Engineer: Which surface of the target does the binder cover?

Analyst: A mostly helical patch, mixing hydrophobic and charged side chains, on a CHC2 zinc finger protein from Lachnospiraceae. Every structure and binding outcome here is computed, not measured.

Engineer: The target sequence is: MSVFDTVRENIPARKAFEHYGIRVNRNGMCSCPFHCDKHPSMKVDVRYYCFGCGEKGDAVDFVSKHFGLGLRDAAVKICEDFGLPCQSPGNMTYHPKAIPKALDDKLFQKTERYCFIVLSDYLHLLKRWKTEYAPVDETSKWHPYFVEALKEIDHVEYLLDTILYGNISDRAFLIADYGRKVILIERRLNELRSKN

The starting minibinder is: MSLKEVIKKYLEDERDVEKLIDNVKNPKVKEKAEEELKKIKKAFKKVVKASSSGKMDFSTTKVRVKKLRAHLILLMATIEKNQ

Structure prediction before any mutation:
Amino acid sequence: MSVFDTVRENIPARKAFEHYGIRVNRNGMCSCPFHCDKHPSMKVDVRYYCFGCGEKGDAVDFVSKHFGLGLRDAAVKICEDFGLPCQSPGNMTYHPKAIPKALDDKLFQKTERYCFIVLSDYLHLLKRWKTEYAPVDETSKWHPYFVEALKEIDHVEYLLDTILYGNISDRAFLIADYGRKVILIERRLNELRSKN
Amino acid sequence: MSLKEVIKKYLEDERDVEKLIDNVKNPKVKEKAEEELKKIKKAFKKVVKASSSGKMDFSTTKVRVKKLRAHLILLMATIEKNQ
Repeated sequence: MSVFDTVRENIPARKAFEHYGIRVNRNGMCSCPFHCDKHPSMKVDVRYYCFGCGEKGDAVDFVSKHFGLGLRDAAVKICEDFGLPCQSPGNMTYHPKAIPKALDDKLFQKTERYCFIVLSDYLHLLKRWKTEYAPVDETSKWHPYFVEALKEIDHVEYLLDTILYGNISDRAFLIADYGRKVILIERRLNELRSKN
Repeated sequence: MSLKEVIKKYLEDERDVEKLIDNVKNPKVKEKAEEELKKIKKAFKKVVKASSSGKMDFSTTKVRVKKLRAHLILLMATIEKNQ
């Protein structure tokens, strides 16, 4: 179960709003924390929607925006603050959802495993770059690897969570639309490994 | 994404695999890739026929076509590794 699914199943947006100091009245309305608002304009229950500015999402989206965190860091913060279990997808082994009944299901699972392995290797590299190439002081120019790690870690973790825990529609969409990028990522990983 | 758009992306991927196969130098790799592509094309035609005849709804059709795109992705990766 992904950290995102753990939050979704246990923490409705209203609970997160109240925990983090946003007053929600008896009708499930609050002042929007994301735009200037004289009157309550945001409906909050399992998800939130602001009728004033159109901002919407679940508890993870709220904490992400409210605290300026990436989506995964926001989900981890919620799990830590509410005492829920969470695990990194990069440390997990791909497990097929079920024994395939058809050839196209078998090949799809093989493709998912391929994408998972490549993206997991890329995540490990990005996490190493985030540590190894972090600027040494406030005036240091940021190394391109450090910048890439900051930009890509959350997205790669989202992709890995989708492969592990997503429904068939989301997994099929991911593999169909991101599979070419996975091939390019593998090529780059191989090029980096071949440098002595 | 609409069924029309999903099918369009499938056809783009199919054409890209054809171009990749044309450039394969190893004749055994090329022959095997052509056989696999032929199987994918046959499966795609069956999915389209089932959808157009009303035997398959659009949501299921989209998922099946996306799975065939995944098979094309695996074929691209396999060709690149063995080329």

Analyst: In what follows, residues numbered above 100 are the target's and the rest are the binder's. Each step modifies the current lead, initially this starting design, and is compared with it.

Engineer: The first step puts lysine in place of Arg64 and glutamate in place of Ala70, both in helix 3. Is binding increased, decreased or unchanged?

Analyst: Sharply decreased, in the prediction, with no reliable pose. Arg64 has no steady contact, but Ala70 nestles against Phe108, Thr111 and Ile175, and its backbone hydrogen-bonds to Thr111. A larger, charged side chain probably fits badly there, though the substitutions aren't tested separately.

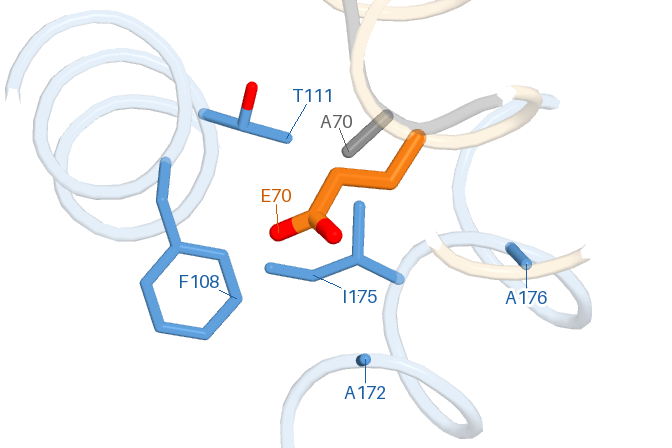
Glutamate in place of Ala70 near Phe108, Thr111 and Ile175, with the old side chain gray, the new one orange and target residues blue. Each close-up shows one of several predicted models, with close polar atoms joined by dashes; the description keeps to bonds found in a majority of the models.

Engineer: Does affinity improve with asparagine in place of Lys67 and leucine in place of Glu80, both in helix 3?

Analyst: No, predicted affinity drops steeply, and the pose is uncertain. Lys67 forms a salt bridge with Asp105 and lies against Phe108 and Ile168, while Glu80 pairs with Arg187. Neutral replacements can't make those bridges, which may explain the loss.

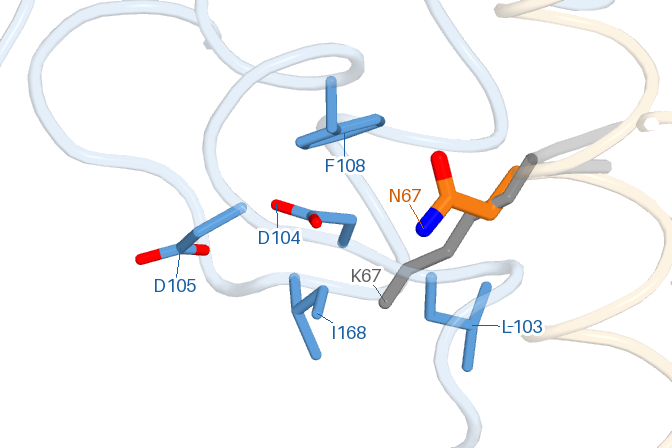
Asparagine in place of Lys67, near Asp105, Phe108 and Ile168.

Engineer: Is glutamate in place of Asp16 in helix 1, with arginine in place of Lys81 in helix 3, bad news for binding?

Analyst: Yes, predicted binding is weaker, without a dependable pose. Asp16 pairs with Arg180, and Lys81 with Glu186. Both charges are preserved, so side-chain length or shape may matter at one or both sites.

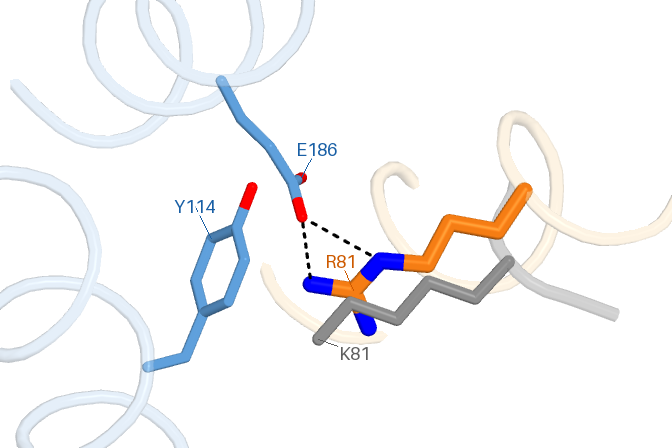
Arginine in place of Lys81, near Tyr114 and Glu186.

Engineer: Where do we stand with asparagine in place of Asp13, leucine in place of Ala70 and arginine in place of Ala77?

Analyst: Far behind the current lead in predicted binding, with no trustworthy pose. Asp13, in helix 1, gives up the charge that pairs with Arg180. Leucine may crowd the Ala70 site, and arginine may crowd Tyr114 and Ile183, where Ala77 rests further along helix 3. Any of these could be responsible.

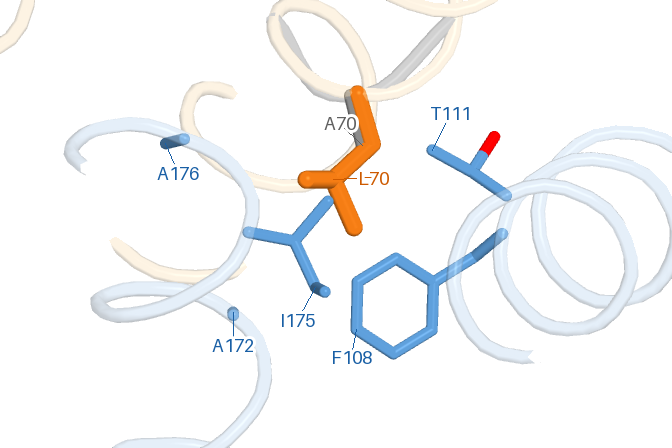
Leucine in place of Ala70, laid onto the earlier design's pose near Phe108, Thr111 and Ile175.

Engineer: How would you classify the effect of glutamine in place of Met1, in the terminal loop, and histidine in place of Ala43, in helix 2?

Analyst: Predicted binding increases, making this the current lead. Gln1 only grazes Phe173 and Asp177, as methionine does. His43 brushes Asp104, where alanine has no steady contact, while Val63 loses touch with Ser169. These small shifts don't explain the gain.

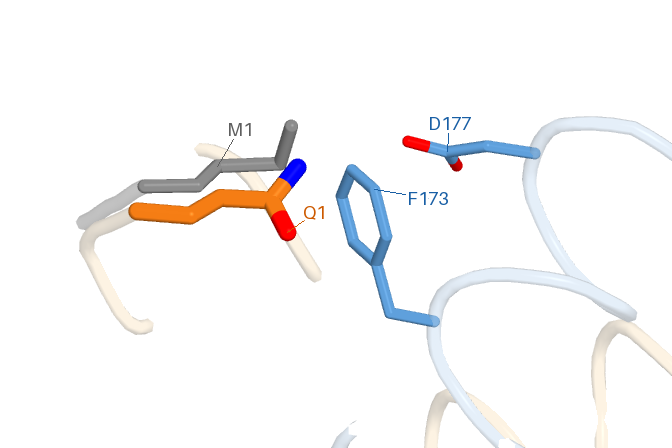
Glutamine in place of Met1, near Phe173 and Asp177.

Engineer: Does arginine in place of Lys66, with proline in place of Ala70, improve affinity?

Analyst: No, computed affinity falls a long way, and no convincing pose emerges. Lys66, in helix 3, lies across Ala172, Phe173 and Ala176. Proline is the likelier culprit, since it lacks the backbone hydrogen a helix needs, but arginine may contribute.

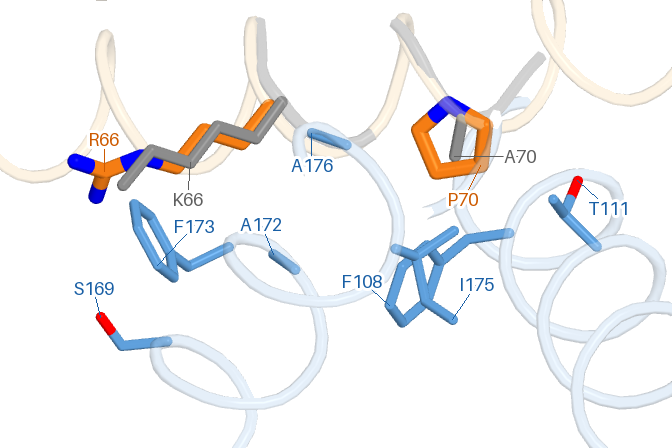
Proline in place of Ala70 and arginine in place of Lys66, laid onto the earlier design's pose near Phe108, Thr111, Ala172 and Phe173.

Engineer: Is it bad news to put methionine in place of Val24, valine in place of Ile40 and phenylalanine in place of Ile73?

Analyst: Yes, very bad news in the prediction. Position 24, in a loop, and position 40, in helix 2, have no steady target contact before or after. In helix 3, Phe73 keeps isoleucine's contacts with Gly179 and Arg180 and trades Thr111 for Ala176. Val63 regains Ser169, but Lys9 loses its salt bridge to Asp177, and Asp16 its packing against Arg180. The other two substitutions might disturb the binder's own fold, so the ring can't be singled out.

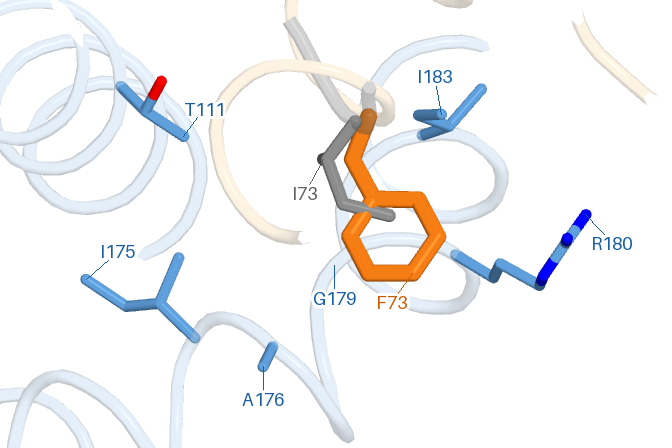
Phenylalanine in place of Ile73, near Thr111, Ala176, Gly179 and Arg180.

Engineer: Where does tryptophan in place of Lys66, with phenylalanine in place of Ile73, leave us?

Analyst: Ahead in predicted binding, so both go into the current lead. Trp66 covers the same Ala172, Phe173 and Ala176 as lysine, and Phe73 spans Ile175, Ala176, Gly179 and Arg180. Broad rings plausibly suit the shallow surface that alanines and glycine leave. Val63 regains Ser169, though Lys9 and Arg69 lose their bridges to Asp177, and Ala70 its hydrogen bond. Phe73 alone therefore seems unlikely to explain the previous step.

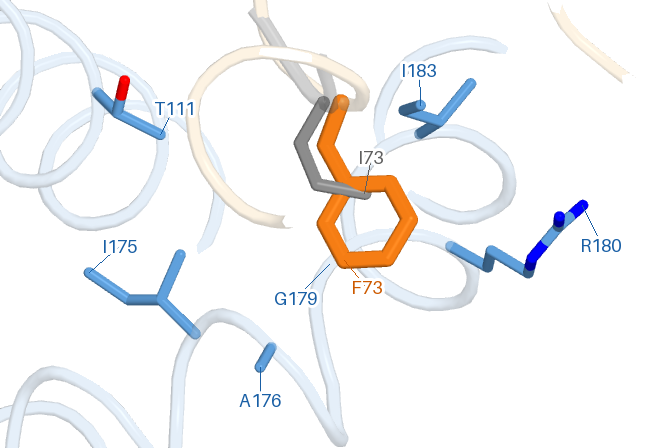
Phenylalanine in place of Ile73, near Ile175, Ala176, Gly179 and Arg180.

Engineer: With aspartate in place of Glu80, is binding increased, decreased or unchanged?

Analyst: Essentially unchanged in the prediction, so the current lead keeps glutamate. The shorter acid still forms the salt bridge with Arg187, suggesting that this end of helix 3 tolerates either length.

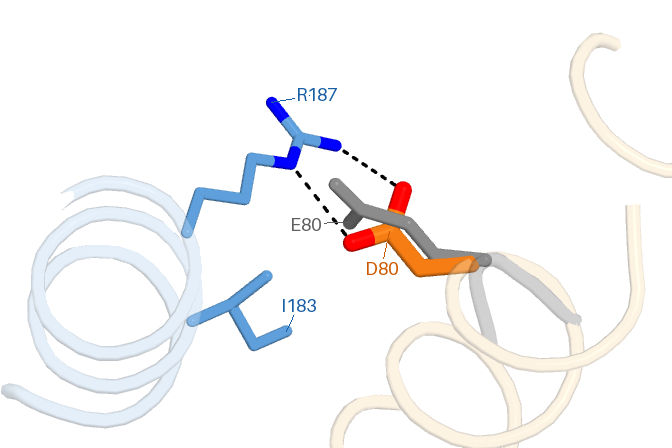
Aspartate in place of Glu80 near Ile183 and Arg187, with the old binder laid onto the new pose.

Engineer: Does affinity improve with histidine in place of Ala70, aspartate in place of His71 and isoleucine in place of Leu74?

Analyst: No, predicted affinity plunges, and the binder has no well-defined placement. In the middle of helix 3, Ala70 rests on Phe108 and Thr111, His71 on Leu107, and Leu74 on Lys110 and Thr111. Extra bulk at 70, a charge beside Leu107 and different branching at 74 could each spoil the fit.

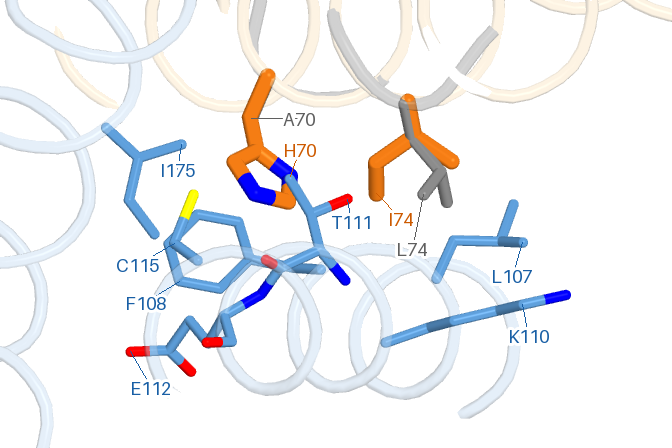
Histidine in place of Ala70 and isoleucine in place of Leu74, laid onto the earlier design's pose near Phe108, Lys110 and Thr111.

Engineer: Is tyrosine in place of His71 bad news for binding?

Analyst: No, it's predicted to be good news, and Tyr71 joins the current lead. Both rings lie against Leu107, but the larger one probably covers that hydrophobic side chain better. Elsewhere, His43 settles onto Leu103 and Asp104, and Lys67 onto Asp104, while Phe73 slips off Ile175.

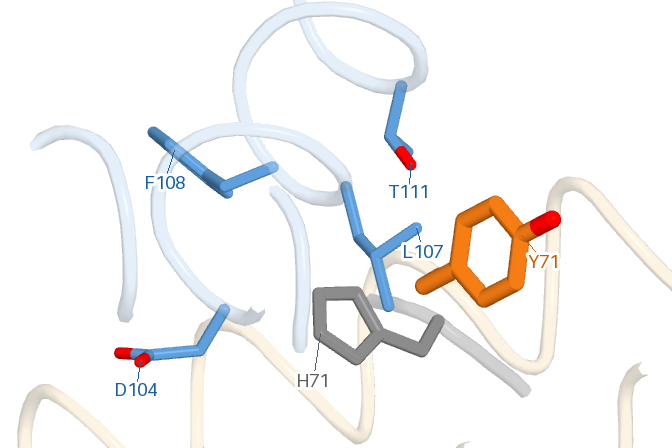
Tyrosine in place of His71, near Asp104, Leu107 and Phe108.

Engineer: Where does a variant with tyrosine in place of Asp16 and threonine in place of Tyr71 stand?

Analyst: Behind the current lead in modelled binding. Tyr16 touches Arg180 but can't form aspartate's salt bridge, and Thr71 meets Leu107 with less surface to offer. Phe73 recovers Ile175, but Lys67 and Leu68 stop packing against Asp104, and Lys81 against Glu186. Either substitution could account for the decline.

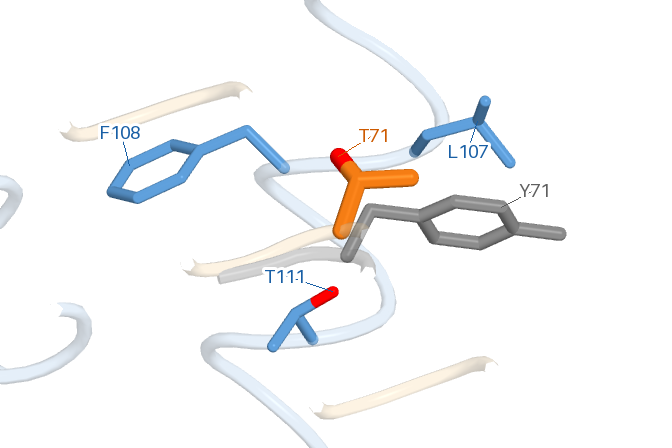
Threonine in place of Tyr71, near Leu107, Phe108 and Thr111.

Engineer: How would you classify glutamate in place of Tyr71?

Analyst: Predicted binding decreases. Glu71 still touches Leu107, but His43 loses Leu103, Lys67 its packing against Asp104, and Arg64 a salt bridge with Asp104. An acid is probably a poor partner for leucine, especially with an aspartate a helical turn away.

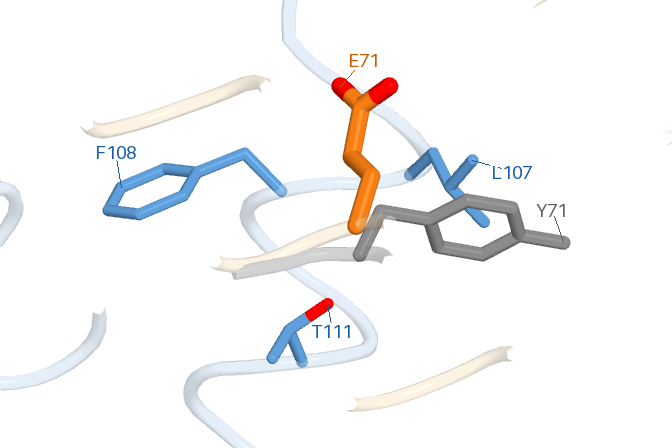
Glutamate in place of Tyr71, near Leu107, Phe108 and Thr111.

Engineer: Does affinity improve with leucine in place of Val17, isoleucine in place of Arg69 and tyrosine in place of Leu74?

Analyst: Yes, predicted affinity improves, and all three enter the current lead. Position 17, in helix 1, has no steady target contact either way. In helix 3, Ile69 still rests on Ala176 but lacks arginine's hydrogen bond to its backbone. Tyr74 meets Lys110, Thr111 and Tyr114, just as leucine does. Fuller nonpolar packing may help, but no one substitution can take the credit.

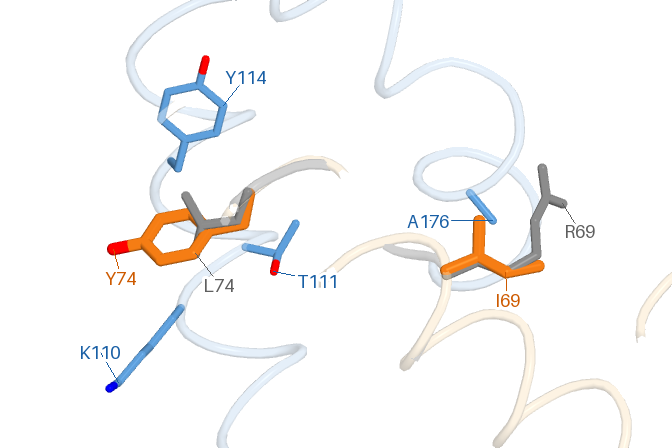
Tyrosine in place of Leu74 and isoleucine in place of Arg69, near Lys110, Thr111, Tyr114 and Ala176.

Engineer: Is arginine in place of Lys9 in helix 1, with phenylalanine in place of Ala77, bad news?

Analyst: Yes, predicted binding weakens, so neither is kept. Arg9 hydrogen-bonds to the backbone of Ala176, which lysine only skims, and Phe77 adds Glu186 to alanine's contacts with Tyr114 and Ile183. But Asp13 and Asp16 both lose their salt bridges to Arg180, and Ala70 loses Thr111. The added bulk may nudge the binder out of position.

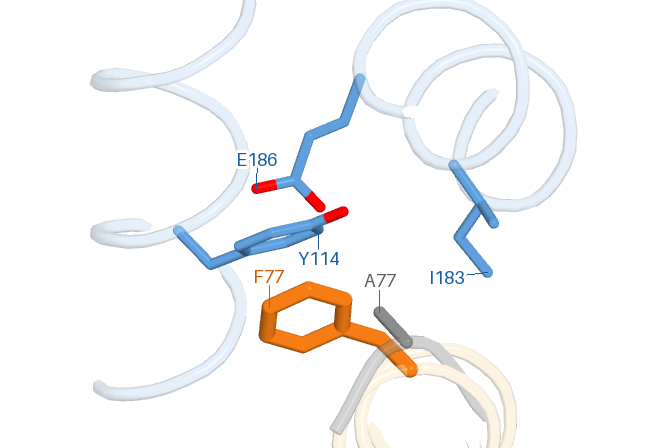
Phenylalanine in place of Ala77, near Tyr114, Ile183 and Glu186.

Engineer: Which design is best overall?

Analyst: The one carrying Gln1, Leu17, His43, Trp66, Ile69, Tyr71, Phe73 and Tyr74. It has a confidently modelled interface and far better predicted binding than the start.

Its sequence is: QSLKEVIKKYLEDERDLEKLIDNVKNPKVKEKAEEELKKIKKHFKKVVKASSSGKMDFSTTKVRVWKLIAYLFYLMATIEKNQ

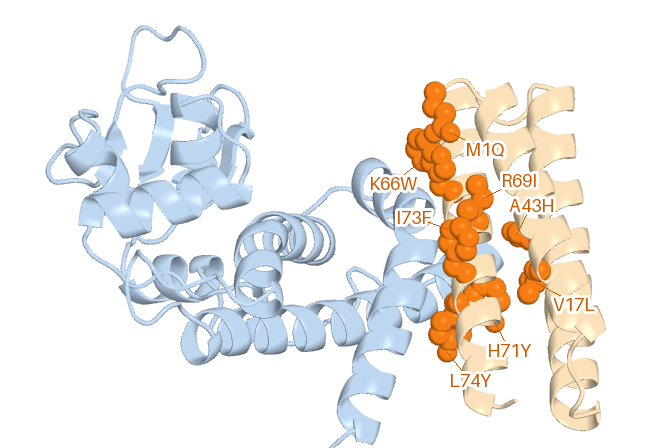
The final complex, with the target pale blue, the binder pale orange and side chains that differ from the start as orange spheres.

Engineer: What does this target want from a binder?

Analyst: The predictions favor a third helix with small side chains where it lies closest and aromatic ones alongside. That means alanine at 70, against Phe108, Thr111 and Ile175, and at 77, against Tyr114 and Ile183. Tyr71 on Leu107 has the clearest support among the rings. Trp66 over Ala172 and Phe173, Phe73 over Gly179, and Tyr74 beside Tyr114 are favored in combinations.

Around that core, they favor complementary charges: Asp13 and Asp16 for Arg180, Arg64 and Lys67 for Asp104 and Asp105, either acid at 80 for Arg187, and Lys81 for Glu186. His43 adds a hydrogen bond to Asp104.

They argue against an acid at 71. They also discourage replacing either alanine or removing those charges, although that evidence comes from combined substitutions.